Reading a minibinder interface on an imelysin-like protein

The starting design was a 70-residue helical minibinder with no settled position on its target, an imelysin-like domain-containing protein from a Cyclobacteriaceae bacterium. Every structure and outcome here came from a computer model, and none was measured in a laboratory.

Target sequence: MGKRNFFTAMAIVFIAFWSCSTKPAPPTGQDGEGAMEAWKGLDDFHQLMATSFHPYHDSANVAPAKKLAGEMAVSASRWAQEKLPSRVDNDKVRQLLKDLESKAQALGDLVEVGDDPAIGESLTSLHDTFHLLQEAWKGDRE

Starting binder: SSKEELEKFVREIEELGEEYLAGKIKYDKYIEELQKRKAEFEKKFPPGSEEVKFMKREVKRVLREVYQNR

Predicted complex (target, then binder):
């Protein structure tokens, strides 16, 4: 293809968060004291990760990942900047969050070039890093 | 200068892509290094500047080339 203009419109793709709501309902009437501690960044990213990954895993459909890549990068960046709950406040978790943010940004870059195998590979790598964060939240295995 | 920073950035990400294609670094390392260089570049120029827009376009170009040749 020929050279594109130097001042091409920015390729920021925010997948819309419209009123088409597939979000789970928030818990009602509970507080997050001690044993009920929640990790908001994990919960927020989990919704995006599941919505993007399952169609790919189940039927090789990367369309949801393309729609959500921008939002996942924003969510990962915000999560990486949150104050960590005490049980995951360690250098390993901080590194995993940096890795997650990096991989989410990489996915955002790849969806704009349109290669489905690359998107699938990137999405899988992102999913694997997210899984490690879920495991860290569970603590050591009992 | 701006021009020197842009040329250096482009050379570095092209070399990084070549290292990946040659098998000298693995995929996760390639992506980590690429995103680190993007972040460092973004610190040097205002958000939304023409330099940042050009950087983002070159990253997409190099990624496309890397993917087509792996």
């Amino acid at each position: 293809m020929g050279k594109r203009n130097f001042f091409t419109a920015m390729a920021i793709v925010f997948i819309a968060f419209w009123s088409c709501s597939t979000k789970p309902a928030p818990p009602t009437g509970q507080d997050g004291e001690g044993a009920m501690e929640a990790w908001k960044g994990l919960d927020d990213f989990h919704q995006l990760m599941a919505t993007s990954f399952h169609p790919y895993h189940d039927s090789a459909n990367v369309a949801p990942a393309k729609k959500l890549a921008g939002e996942m990068a924003v969510s990962a960046s915000r999560w990486a900047q949150e104050k960590l709950p005490s049980r995951v406040d360690n250098d390993k978790v901080r590194q995993l969050l940096k890795d997650l943010e990096s991989k989410a940004q990489a996915l955002g870059d790849l969806v704009e070039v349109g290669d489905d195998p690359a998107i699938g590979e990137s999405l899988t790598s992102l999913h694997d890093t997210f899984h490690l964060l879920q495991e860290a939240w569970k603590g050591d295995r009992e | 200068s701006s021009k020197e920073e842009l040329e250096k950035f482009v050379r570095e990400i092209e070399e990084l892509g070549e290292e990946y294609l040659a098998g000298k670094i693995k995929y996760d390392k390639y992506i980590e290094e690429l995103q680190k260089r993007k972040a460092e570049f973004e610190k040097k120029f205002p958000p939304g500047s023409e330099e940042v827009k050009f950087m983002k376009r070159e990253v997409k170009r190099v990624l496309r080339e890397v993917y087509q040749n792996r």

Each step made a single mutation in the running best and was compared with it.

The first step put isoleucine in place of Val59, in the binder's third helix, and probably impaired predicted binding. Isoleucine adds a carbon to a branched hydrophobic side chain, but neither version docked reliably, so contacts could not explain the loss.

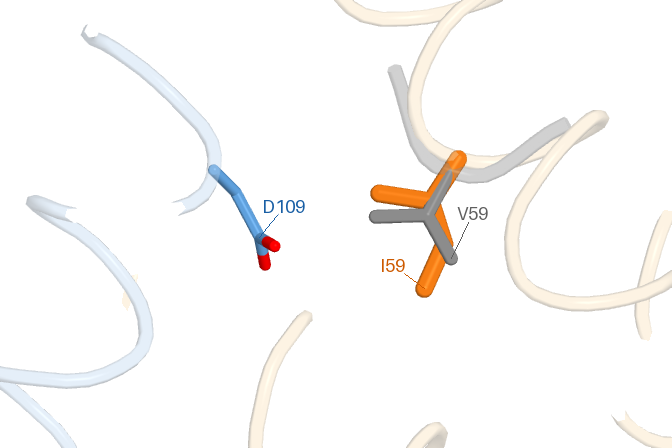
Isoleucine in place of Val59, with the target's Asp109; close-ups show the old side chain in gray, the new in orange and target residues in blue. These views use one predicted model apiece and draw its polar contacts as dashes; the text counts only contacts that most of the models share.

Per the model, threonine in place of Asp28, in the second helix, probably impaired recognition of the target. It removed a negative charge and added a branch that helices tend to dislike, though the binder's placement remained too uncertain to blame either.

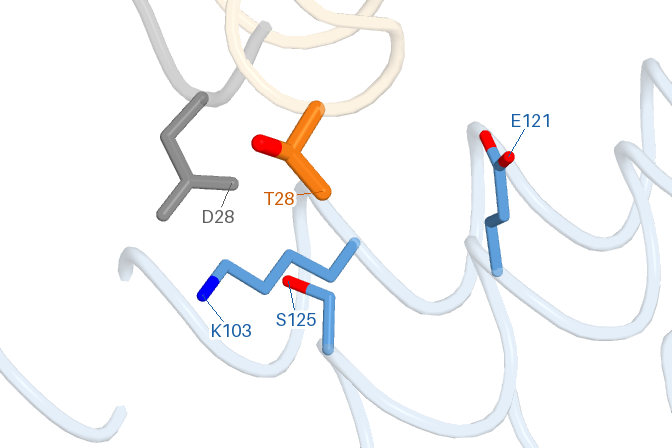
Threonine in place of Asp28, with the target's Lys103, Glu121 and Ser125.

Histidine in place of Arg57, in the third helix, was predicted to be about neutral for affinity. A long cation became a shorter, mostly uncharged ring, and the binder still had no clear site. The starting design remained the running best.

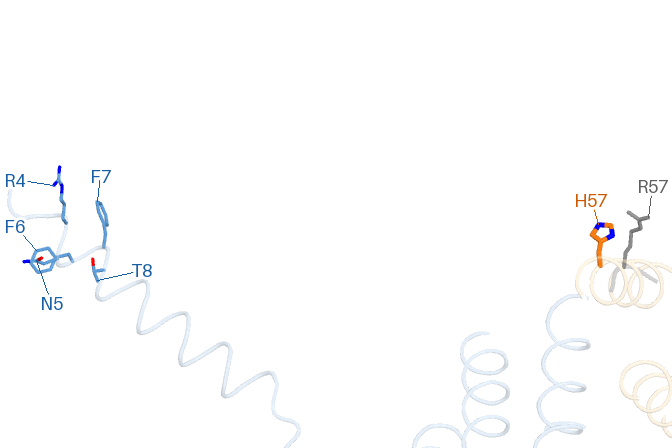
Histidine in place of Arg57, with the target's Arg4 through Thr8.

Methionine in place of Gln35, in the second helix, probably weakened modelled binding. Methionine is similar in length but lacks the hydrogen-bonding amide. Neither design offered trustworthy contacts to show whether that mattered.

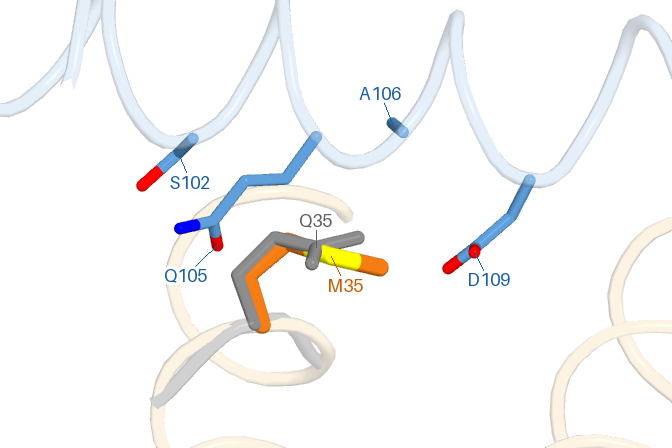
Methionine in place of Gln35, with the target's Ser102, Gln105, Ala106 and Asp109, the old binder laid onto the new pose.

According to the model, phenylalanine in place of Glu50, in the third helix, probably left recognition about the same. The glutamate had no defined partner and the ring found no consistent one, so its hydrophobic surface apparently went unused. It was not kept.

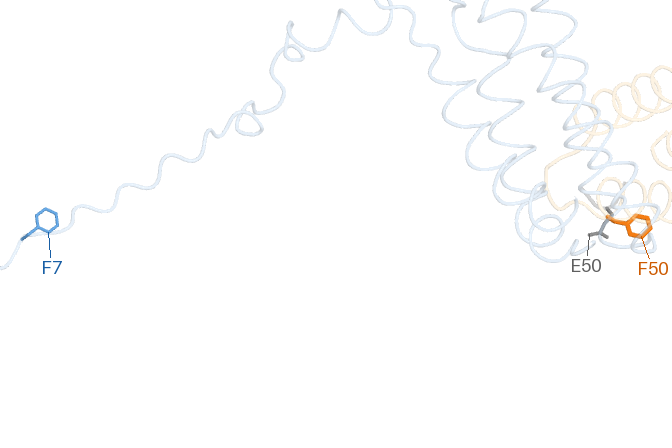
Phenylalanine in place of Glu50, with the target's Phe7.

Arginine in place of Lys38, in the second helix, left computed affinity roughly unchanged. Where the lysine's position had been uncertain, arginine packed against and hydrogen-bonded to the target's Gln105, and formed a salt bridge with its Asp109. Plausible contacts did not guarantee a gain, and lysine stayed.

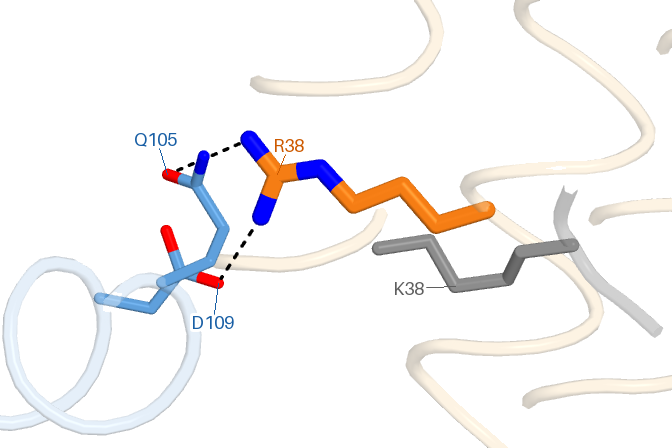
Arginine in place of Lys38, with the target's Gln105 and Asp109.

Glutamate in place of Tyr67, late in the third helix, probably impaired binding in the prediction. An aromatic ring gave way to a negative charge, with no dependable docking before or after.

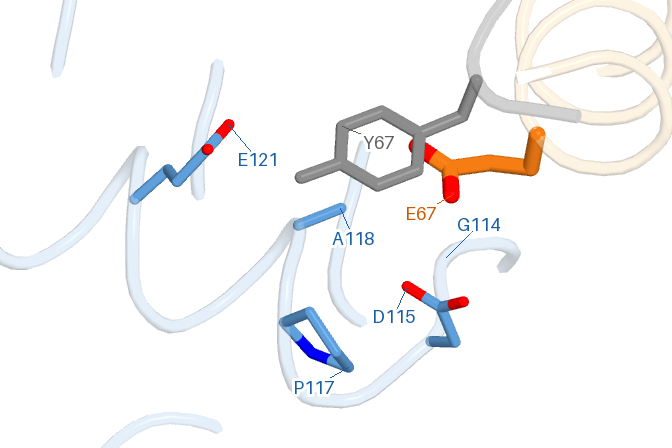
Glutamate in place of Tyr67, with the target's Gly114, Asp115, Pro117, Ala118 and Glu121.

In the model, arginine in place of Leu63, also in the third helix, probably harmed recognition. This likewise exchanged a hydrophobic side chain for a charged one, and the binder's location stayed unresolved.

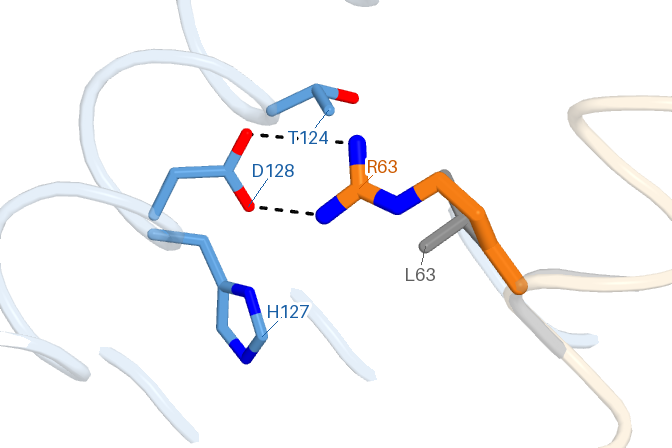
Arginine in place of Leu63, with the target's Thr124, His127 and Asp128, the old binder laid onto the new pose.

Asparagine in place of Tyr67 reduced predicted affinity. Again there were no reliable contacts to read. Since a neutral amide and an acid had both done worse than tyrosine, losing the ring seemed a likelier cause than gaining a charge.

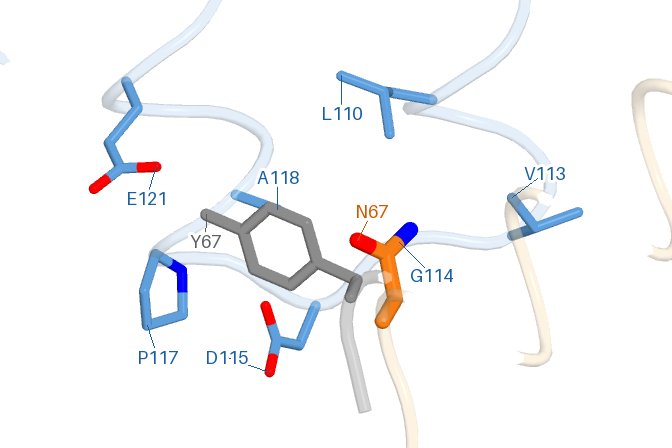
Asparagine in place of Tyr67, with the target's Leu110, Val113, Gly114, Asp115, Pro117, Ala118 and Glu121.

Arginine in place of Glu32, in the second helix, probably improved modelled binding. The binder now took a defined position on a helical face of the target, and the arginine made a salt bridge with the target's Asp99. A glutamate there would be expected to repel that aspartate, so reversing the charge may have turned repulsion into attraction. This design became the running best.

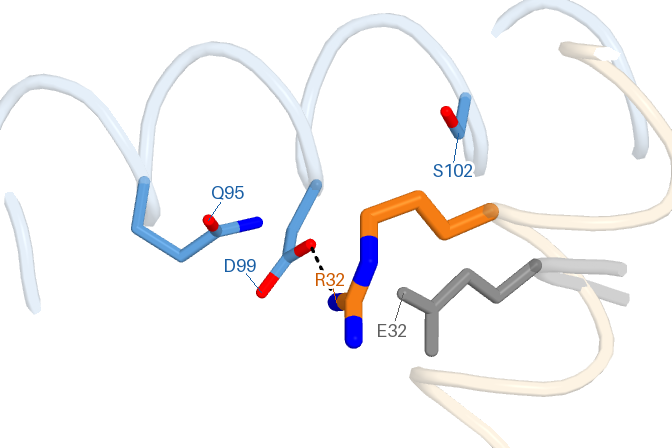
Arginine in place of Glu32, with the target's Gln95, Asp99 and Ser102.

Per the model, serine in place of Asp28 probably impaired recognition severely. In the running best, the aspartate formed a salt bridge with the target's Lys103; with serine, the binder lost its defined position. Neither serine nor the earlier threonine could supply a negative charge, which suggested that the charge mattered here.

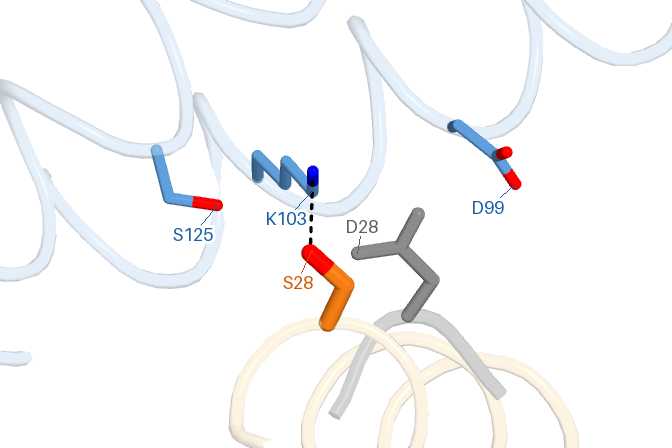
Serine in place of Asp28, with the target's Asp99, Lys103 and Ser125.

Tyrosine in place of Ile31, in the second helix, sharply reduced computed affinity. Isoleucine had nestled against the target's Ser102, Lys103 and Ala106, whereas the variant could not be placed reliably. The long, rigid ring may have been too large where the helices met closely.

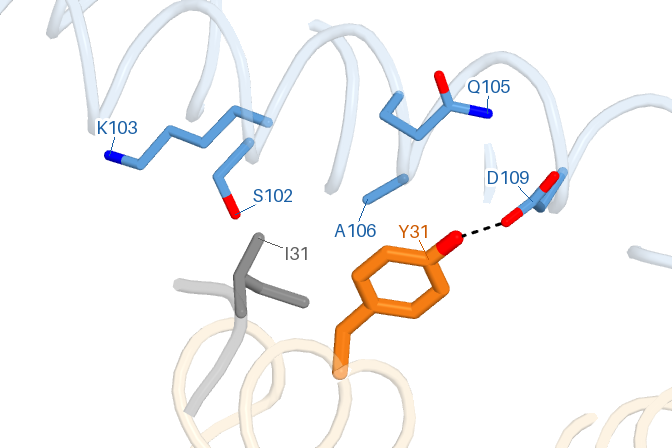
Tyrosine in place of Ile31, with the target's Ser102, Lys103, Gln105, Ala106 and Asp109.

Glutamate in place of Gln35 probably did great damage to predicted binding. Glutamine had rested on the target's Ser102 and Gln105 and hydrogen-bonded to its Asp109, and the variant no longer docked convincingly. Glutamate has nearly the same shape, but it would offer that aspartate a like charge and no donor. Methionine had also lacked a donor.

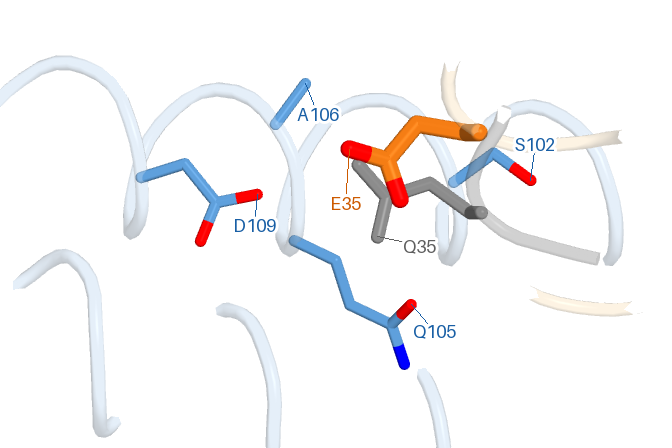
Glutamate in place of Gln35, with the target's Ser102, Gln105, Ala106 and Asp109.

As the model saw it, phenylalanine in place of Leu63 probably worsened recognition. Both side chains lay against the target's Asp109, but the binder's Gln35 lost its hydrogen bond to that residue. The bulkier ring may have disturbed the fit of the neighboring helix.

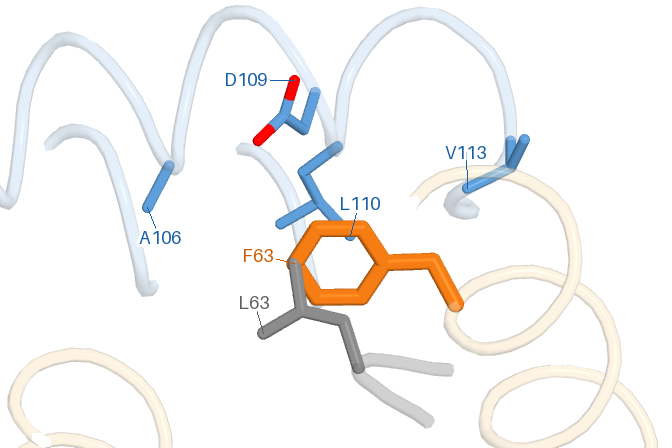
Phenylalanine in place of Leu63, with the target's Ala106, Asp109, Leu110 and Val113.

Lysine in place of Leu63 greatly lowered predicted affinity. Leucine's contact with the target's Asp109 might suggest room for a salt bridge, yet the lysine variant had no stable placement. Together with arginine and phenylalanine, this pointed to a position suited to a moderately sized hydrophobic side chain.

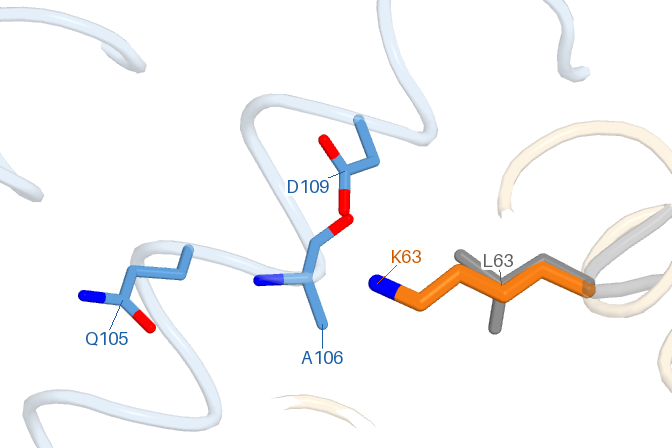
Lysine in place of Leu63, with the target's Gln105, Ala106 and Asp109, the variant laid onto the earlier design's pose.

Glutamine in place of Arg70, at the binder's nonhelical tip, probably weakened computed binding a great deal. Arginine had formed a salt bridge with the target's Glu121, which a neutral amide cannot do, and the docking became uncertain. That charge pair may have anchored the end of the interface.

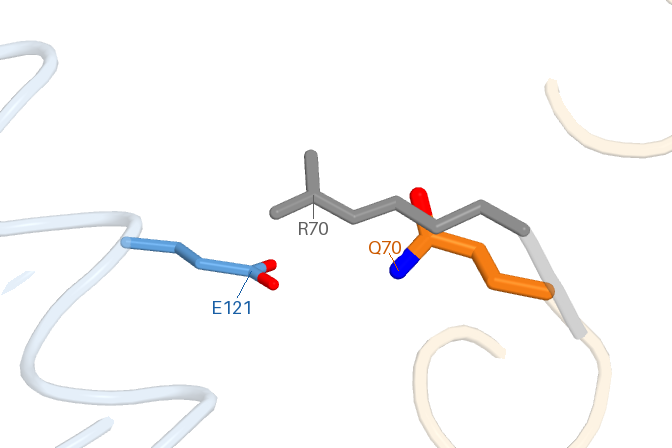
Glutamine in place of Arg70, with the target's Glu121.

By the model's account, serine in place of Tyr67 probably impaired recognition. Tyrosine had covered the target's Leu110 and Ala118; serine instead hydrogen-bonded to its Asp115, at both backbone and side chain. Elsewhere, the binder's Tyr20 and Tyr27 reached the target's Glu121, and the binder's Leu63 met the target's Leu110. These additions apparently could not repay the lost hydrophobic packing, consistent with the glutamate and asparagine results.

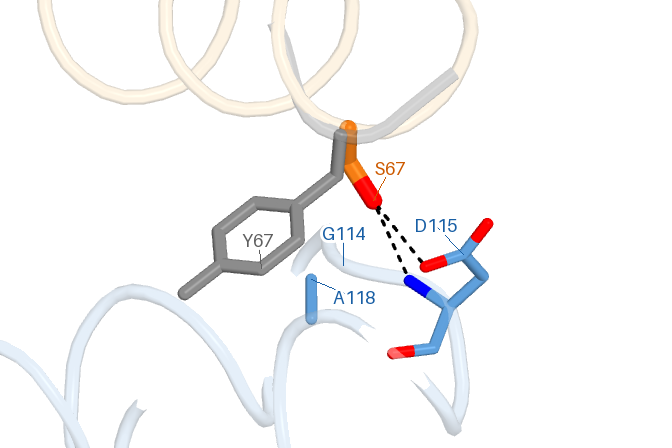
Serine in place of Tyr67, with the target's Gly114, Asp115 and Ala118, the old binder laid onto the new pose.

Phenylalanine in place of Tyr67 enhanced predicted affinity. The ring stayed on the target's Leu110 and Ala118, while the binder's Tyr27 gained packing against the target's Glu121 and Ser122 and a hydrogen bond to that serine. Removing a hydroxyl with no evident partner may have let the surfaces settle together. The mutation joined Arg32 in the running best.

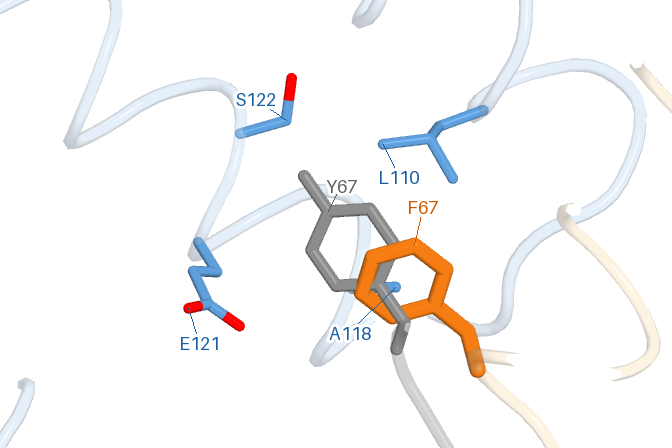
Phenylalanine in place of Tyr67, with the target's Leu110, Ala118, Glu121 and Ser122.

Tyrosine in place of Gln35 probably improved modelled binding by a large margin. Like glutamine in the running best, it lay against the target's Ser102, Gln105 and Ala106 and hydrogen-bonded to Asp109. The binder's Ile31 picked up packing with the target's Ser102, and the binder's Lys60 with the target's Asp109. The binder's Lys38 traded a salt bridge to Asp109 for a hydrogen bond to the target's Gln105. Tyrosine plausibly offered a broader, stiffer packing surface while keeping the donor that methionine and glutamate lacked. It was carried forward.

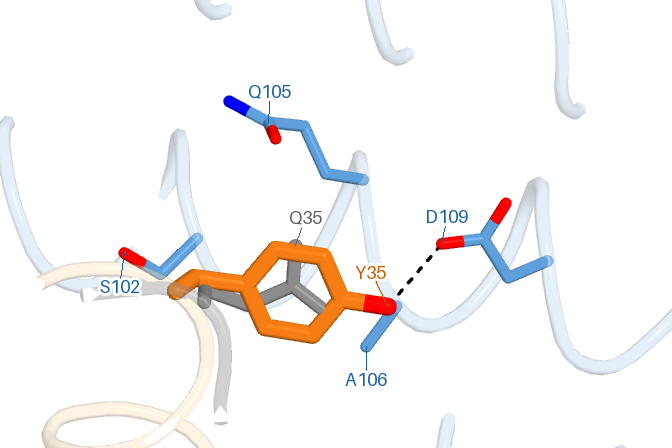
Tyrosine in place of Gln35, with the target's Ser102, Gln105, Ala106 and Asp109.

The best design overall combined Arg32, Tyr35 and Phe67. It had a confidently modelled interface and was predicted to bind far better than the start.

Final binder: SSKEELEKFVREIEELGEEYLAGKIKYDKYIRELYKRKAEFEKKFPPGSEEVKFMKREVKRVLREVFQNR

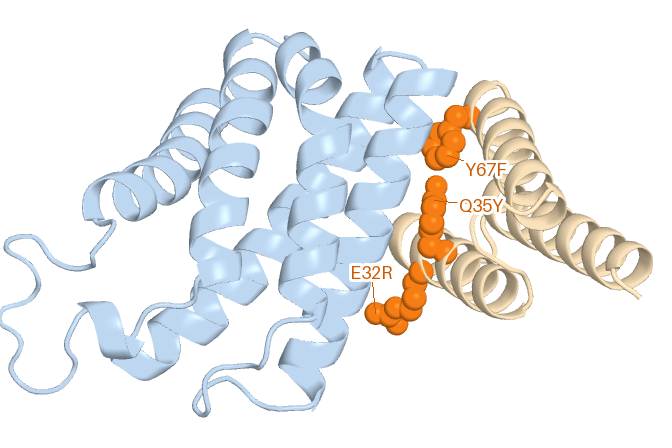
The final complex, with the target in pale blue, the binder in pale orange and side chains that differ from the start as orange spheres.

The predictions favored a binder that laid its second and third helices across the target's helical face from Asp99 to Ser125. At the center, they favored compact hydrophobic side chains, with the binder's Ile31 against the target's Ser102, Lys103 and Ala106, and the binder's Leu63 against Asp109 and Leu110. Binder position 35 did best with a ring able to donate a hydrogen bond to the target's Asp109, and position 67 with a nonpolar ring over the target's Leu110 and Ala118.

Around that center, they favored matched charges: a cation at binder position 32 for the target's Asp99, an acid at 28 for its Lys103, and a cation at 70 for its Glu121. The binder's Tyr27, Lys38, Lys60 and Arg64 also touched the target, though their importance was less well tested. The changes to avoid, by these predictions, were acids at binder positions 32 and 35, loss of charge at 28 or 70, bulky rings at 31 or 63, cations at 63, and polar replacements for the ring at 67.